# Fitting a minibinder to GTP cyclohydrolase 1

On GTP cyclohydrolase 1 from Deinococcus radiodurans, strands bearing exposed tyrosines lie beside a hydrophobic helical patch with a charged rim. A 67-residue minibinder covers this surface with three helices. All structures and effects on binding described here are computed, and none has been tested experimentally.

Target sequence: MPQARGEGATPPTSLPNPSLKGVPLPDNPNNLEPLTREWLAAIGEDPDREGLQRTPQRVAKAWAYMTEGYGQTLAQVVGEGVFAAEGSEMVIVKDIEFYSMCEHHMLPFYGRAHVAYIPGTRILGLSKFARIVDLYSRRLQVQERITTQVADAVEELLAPKGVAVLMEGIHLCMAMRGVQKQNSSTTTSAMRGLFRSDPRTRAEFMSAVQGTLRGR

Starting binder: SRTRGMSLIERLERLERRAARYAAANPERFMAAMQIAALAVIANYLDGEPDADVDEFIESMVERYSR

Each variant is made from, and compared with, the best design so far, called the parent.

## 1. E16F/M31E/A38S

Binder Glu16 touches target Leu172 and Ala175, while binder Met31 and Ala38 rest on target Leu107 and Pro108. How does E16F/M31E/A38S affect binding? Predicted binding barely changes, so the parent stays.

Phe16 also reaches target Tyr110, Ile170 and His171, and Glu31 forms a salt bridge with target Arg177. These extra contacts bring no net benefit.

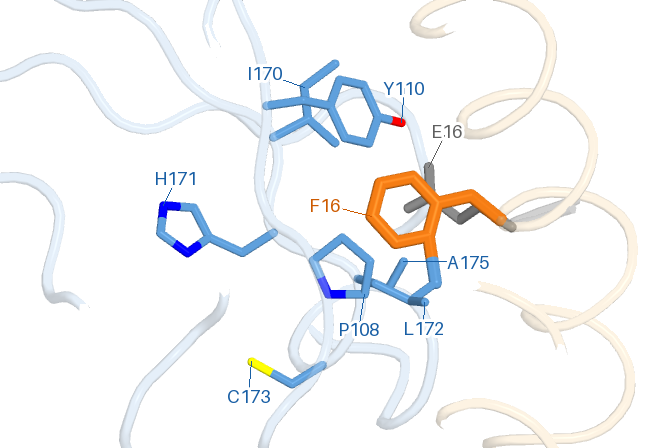
E16F near target Tyr110, Ile170 and Leu172, with the old side chain gray, the new one orange and target residues blue. Each close-up shows one of several predicted models, with close polar atoms joined by dashes; some don't hold up in repeat predictions, and the text doesn't count them.

## 2. M34H/I42W/F57L

Binder Met34 meets target Met176, Ile42 sits against target Ala62, Tyr65 and Met66, and Phe57 covers target Leu40 and Ile43. Should we expect M34H/I42W/F57L to improve the binder? No, a steep decline is predicted.

No reliable bound arrangement emerges. Tryptophan may be too large for position 42, but any of the mutations could be responsible.

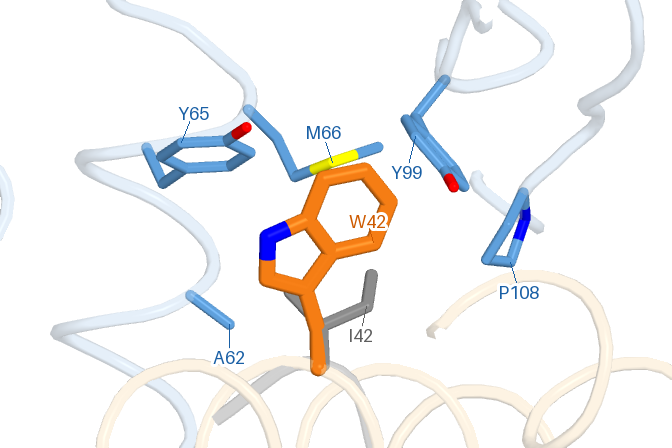
I42W beside target Ala62, Tyr65 and Met66.

## 3. I9L/A20Q/I58F

Binder Ile9 lies across target Glu97, Tyr99, Tyr110 and Gly111, Ala20 touches target Gln182, and Ile58 has no lasting contact. Should I9L/A20Q/I58F bind worse than the parent? No, it is predicted to bind about equally, and the parent stays.

Leu9 keeps its backbone hydrogen bond to target Tyr99 but packs only against Tyr110, while Gln20 hydrogen-bonds to target Gln182. Loss and gain may cancel.

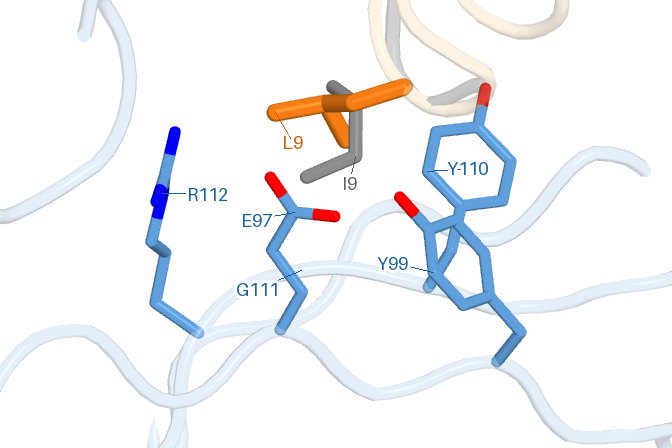
I9L among target Glu97, Tyr99 and Tyr110.

## 4. A23Y/I42Y/E56W

Binder Ala23 touches target Met176, Ile42 sits on the helical patch, and Glu56 has no regular partner. True or false: A23Y/I42Y/E56W strengthens binding? False; modelled binding is much weaker.

Tyr42 trades target Ala62 and Tyr65 for Pro108, Tyr23 shifts to target Arg177, and Trp56 meets target Arg49. This second setback with a ring at position 42 suggests limited room, though neither variant isolates it.

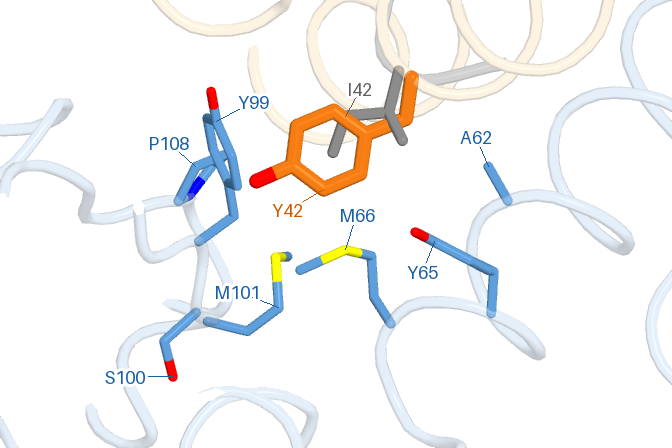
I42Y with target Ala62, Tyr65, Met66 and Pro108.

## 5. A23E/M34I/A43F

Binder Ala23 and Met34 both touch target Met176, and Ala43 lies against target Arg58. Is A23E/M34I/A43F bad news for binding? Yes, the prediction is far worse.

The modelled complex is too uncertain to read contacts from. A charge beside methionine, or a ring in alanine's space, could plausibly disrupt the fit.

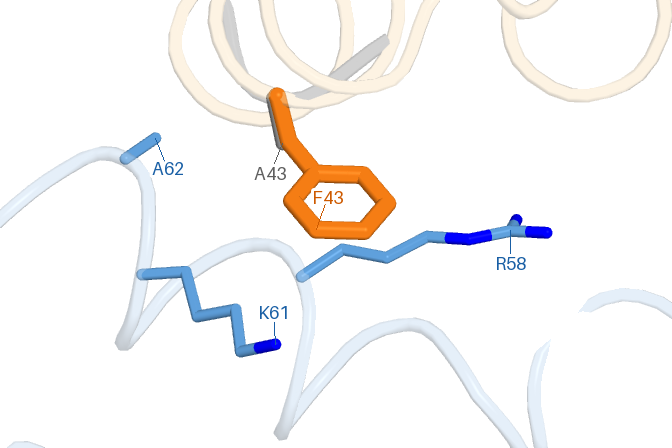
A43F near target Arg58, Lys61 and Ala62.

## 6. E13L/Q35F

Binder Glu13 rests on target Tyr110, while Gln35 touches target Trp39 and Leu107 and hydrogen-bonds to the backbone of His105. What does E13L/Q35F do to affinity? Computed affinity is essentially unaffected, and the parent remains.

Leu13 adds target Ile170. Phe35 meets target Trp39, Trp63 and Met106, perhaps just repaying the lost hydrogen bond.

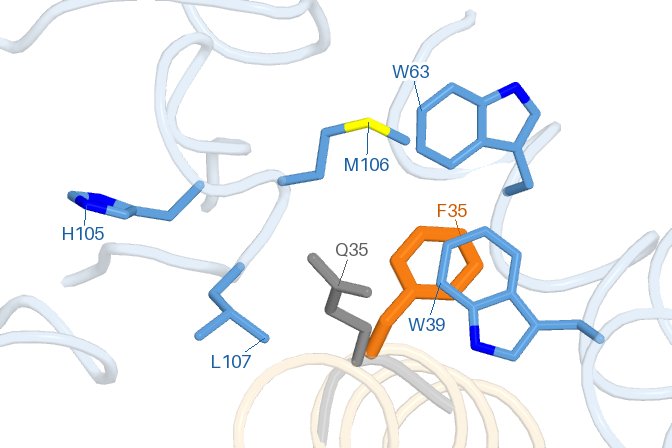
Q35F among target Trp39, Trp63, His105 and Met106.

## 7. R17E/M34E/E56D

Binder Arg17 grazes target Gln182, Met34 leans on target Met176, and Glu56 lacks a steady partner. Would R17E/M34E/E56D improve the binder? No, the prediction is probably a decline, so it is dropped.

Glu34 lies against target Leu107 and Met176, where shielding a charge from water is likely costly. Binder Ile9 also loses its hydrogen bond to target Tyr99.

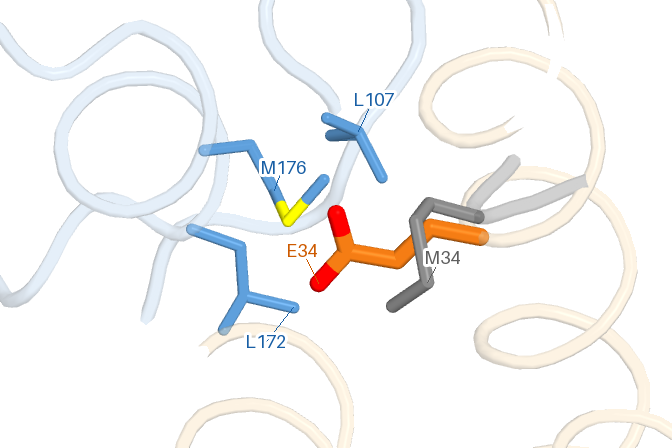
M34E beside target Leu107, Leu172 and Met176.

## 8. I9M/E16F/M34L

Binder Ile9 covers the strand tyrosines, Glu16 touches target Leu172 and Ala175, and Met34 meets target Met176. Should I9M/E16F/M34L bind worse than the parent? No, it is predicted to bind better and becomes the new parent.

Met9 extends to target Arg112, Phe16 adds target Ile170, Met174 and Gln182, and Leu34 adds target Leu107. Broader packing probably explains the gain. No single mutation can claim it, and E16F earlier appeared in a neutral variant.

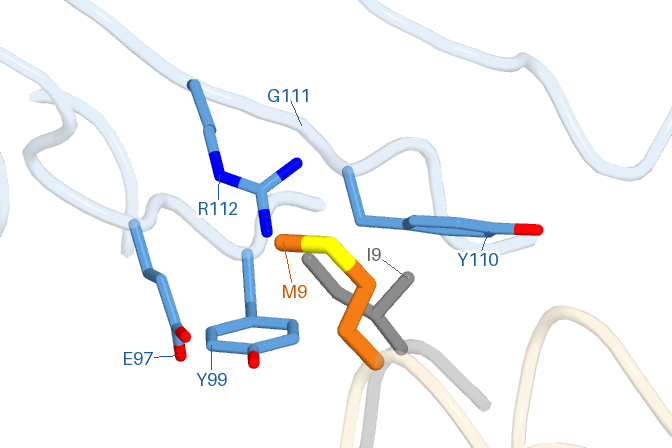
I9M with target Glu97, Tyr99, Tyr110 and Arg112.

## 9. P27V/Q35I

Binder Pro27 brushes target Met176, and Gln35 hydrogen-bonds to the backbone of target His105. True or false: P27V/Q35I tightens binding? False; predicted binding weakens.

Val27 settles on target Met176, and Ile35 touches target Trp39, Met106 and Leu107 without the hydrogen bond. Phenylalanine was tolerated here, so perhaps a broad ring can compensate for that bond where isoleucine cannot. P27V may also contribute.

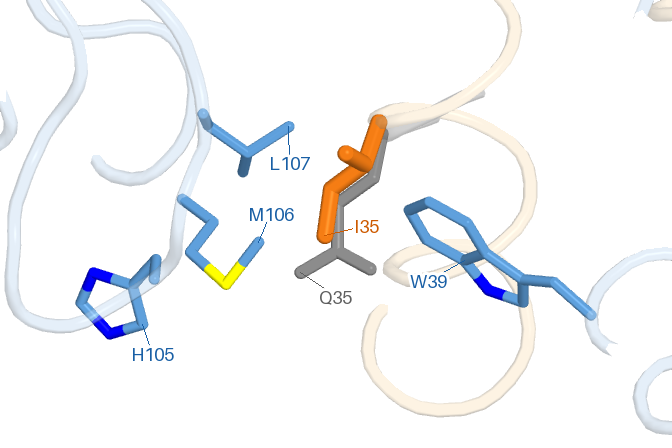
Q35I near target Trp39, His105 and Leu107.

## 10. A38S/Y65F

Binder Ala38 touches target Pro108, and the binder's own Tyr65 hydrogen-bonds to the backbone of target Ile43. Is A38S/Y65F bad news? No, it is predicted to be neither good nor bad, and the parent stays.

Ser38 keeps alanine's contact. Phe65, lacking the hydroxyl, lets go of the target, which suggests that this hydrogen bond contributes little.

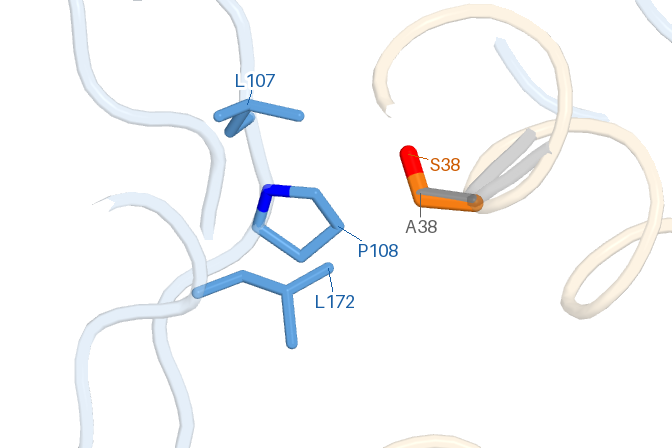
A38S beside target Leu107, Pro108 and Leu172.

## 11. A20Q/A40M/S60R

Binder Ala20 now touches target Ala175 and Val179, Ala40 has no stable contact, and Ser60 skims target Glu45 and Arg49. How does binding respond to A20Q/A40M/S60R? It becomes slightly more favourable in the model, making this the new parent.

Gln20 meets target Ala175 and Gln182, and Met40 reaches target Thr55. Arg60 forms a salt bridge with target Glu45, although repulsion from nearby target Arg49 may limit the benefit.

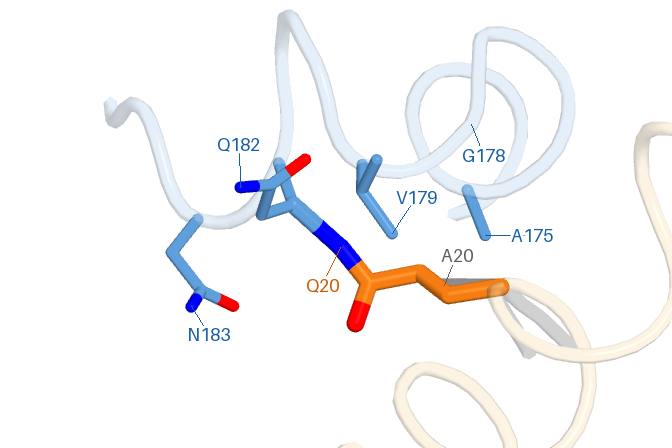
A20Q among target Ala175, Val179 and Gln182.

## 12. F30I/A43W

Binder Phe30 rests on target Met176, and Ala43 on target Arg58. Should we expect an improvement from F30I/A43W? No, a decline is expected.

Ile30 keeps its partner and Trp43 spreads over target Arg58, Lys61 and Ala62, but binder Glu13, Phe16 and Leu34 all lose packing. The large ring may nudge the binder out of place.

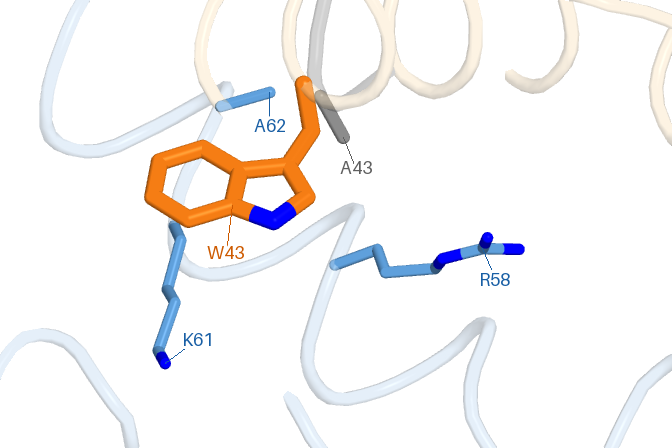
A43W against target Arg58, Lys61 and Ala62.

## 13. M9R/A38S

Binder Met9 spans the strand tyrosines and target Glu97 and Arg112, while Ala38 touches target Pro108. Should M9R/A38S bind worse than the parent? No, predicted binding is about the same, and the parent is kept.

Arg9 pairs with target Glu97 but also approaches target Arg112, so attraction and repulsion may offset each other. Binder Phe16 loses some packing too.

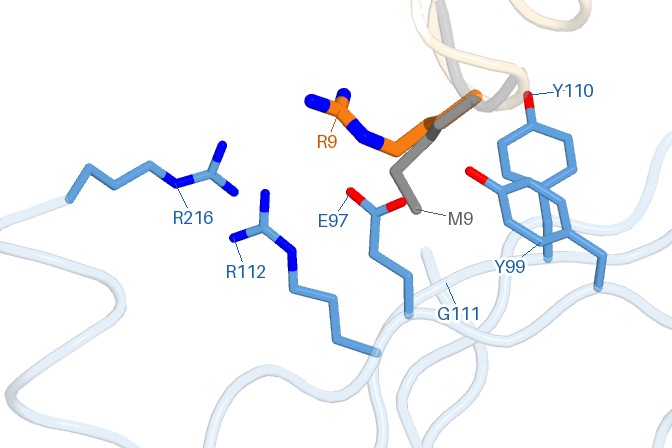
M9R with target Glu97, Tyr99, Tyr110 and Arg112.

## 14. L15W/A19W/D47W

Binder Leu15 touches target Leu172, Ala19 grazes target Ala175, and Asp47 forms salt bridges with target Arg58 and Lys61. True or false: L15W/A19W/D47W strengthens binding? False; computed binding gets weaker.

Trp15 keeps leucine's partner, Trp19 finds no steady one, and Trp47 merely leans on target Lys61. Losing the salt bridges is a likely cause, though helix 1 also loses contacts with the strands.

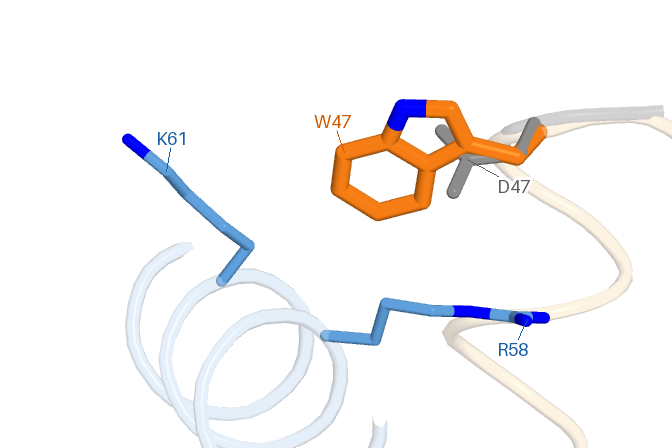
D47W beside target Arg58 and Lys61.

## 15. E13D/M31E

Binder Glu13 lies against target Tyr110, and Met31 against target Leu107 and Met176. Is E13D/M31E bad news for binding? No, the prediction is good news, and this variant becomes the parent.

Asp13 hydrogen-bonds to target Tyr110 through both side chain and backbone, and the backbone of binder Leu12 joins in. Glu31 keeps methionine's partners. The shorter aspartate may let helix 1 settle around the tyrosine, but it is never tested alone.

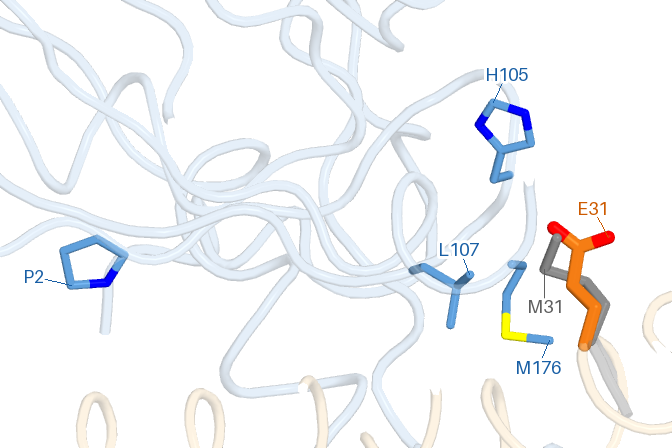
M31E near target His105, Leu107 and Met176.

## 16. A24V/P50D/I58F

Binder Ala24, Pro50 and Ile58 make no lasting contact with the target. How does A24V/P50D/I58F affect affinity? Predicted affinity hardly moves, so the parent stays.

Val24 only brushes target Met176 and the other two remain off the interface, which probably explains the indifference.

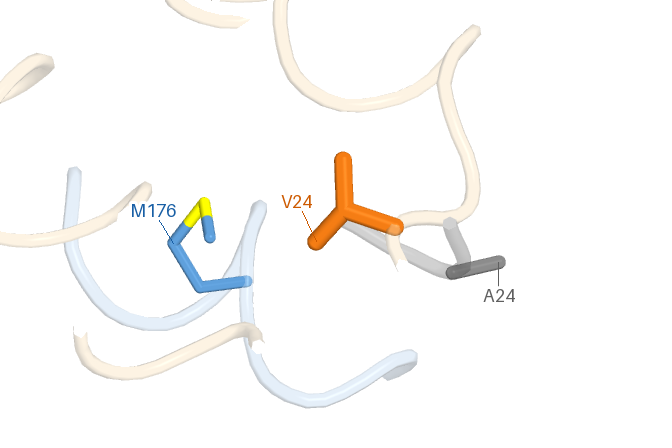
A24V near target Met176, with the old binder laid onto the new pose.

## 17. A32V/I36W/N44W

Binder Ala32 skims target Trp39 and Ile43, Ile36 nestles against both and target Leu40, and Asn44 hydrogen-bonds to target Arg58. Would A32V/I36W/N44W improve the binder? No, a large decline is predicted.

Trp36 reaches target Thr36 and Val59 but leaves Ile43, Trp44 loses the hydrogen bond, and Val32 has no steady partner. Binder Gln35 and Met40 also lose packing, suggesting that the added bulk displaces helix 2.

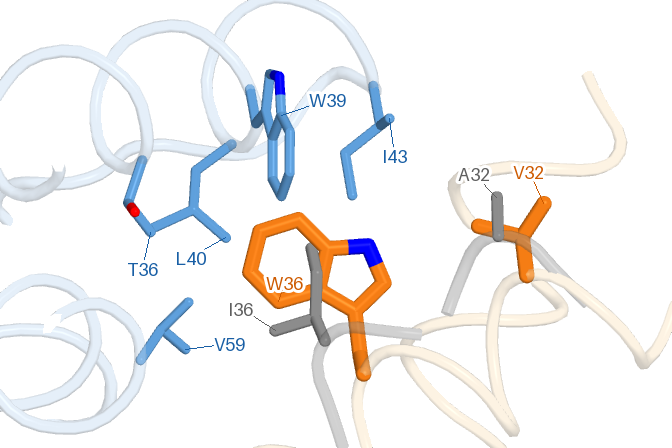
I36W and A32V with target Trp39, Leu40 and Ile43.

## 18. A24V/M61L

Binder Ala24 sits off the interface, while Met61 touches target Ile43 and Glu45. Should A24V/M61L bind worse than the parent? No, it is expected to bind about the same, and the parent stands.

Leu61 keeps both partners and Val24 gains none, so leucine seems an adequate substitute for methionine here.

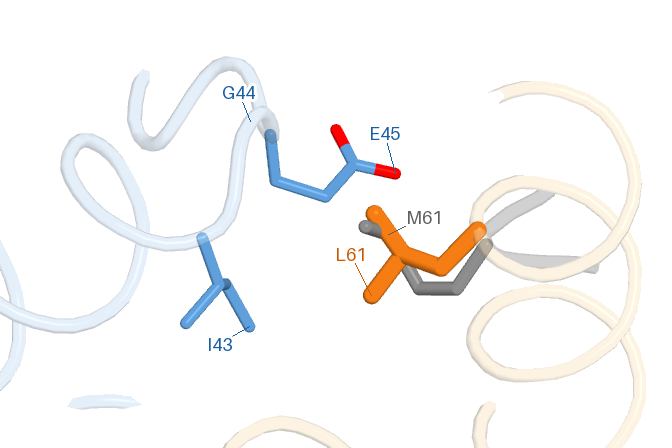
M61L beside target Ile43, Gly44 and Glu45.

## What this target wants

The best design is variant 15, which carries I9M/E13D/E16F/A20Q/M31E/M34L/A40M/S60R. Its interface is confidently modelled, and it is predicted to bind far better than the start.

Final binder: SRTRGMSLMERLDRLFRRAQRYAAANPERFEAALQIAALMVIANYLDGEPDADVDEFIERMVERYSR

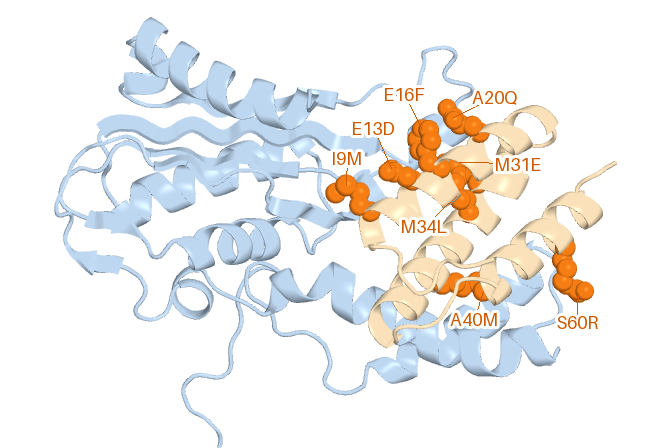
The final complex, with the target pale blue, the binder pale orange and side chains that differ from the start as orange spheres.

On binder helix 1, the predictions favor a long, flexible Met9 across target Tyr99 and Tyr110, a short hydrogen-bonding Asp13 at Tyr110, and an aromatic Phe16 over target Ile170 and Leu172. These mutations arrived in groups, so their individual worth is inferred.

On helix 2, they favor medium-sized hydrophobic side chains: Leu34 against target Leu107 and Met176, and Ile36, Leu39 and Ile42 on the helical patch, with a small Ala43 alongside. Polar groups do well where they have partners, as binder Gln35 does in the backbone of target His105, and binder Asn44 and Asp47 do at the basic rim around target Arg58. On helix 3, Phe57 and Met61 cover target Ile43, while Arg60 pairs with target Glu45.

Above all, the predictions argue against extra bulk along helix 2. Every variant with an aromatic ring at binder position 36, 42, 43, 44 or 47 fares worse, even when the ring adds contacts, and a charge at position 34 is probably best avoided too.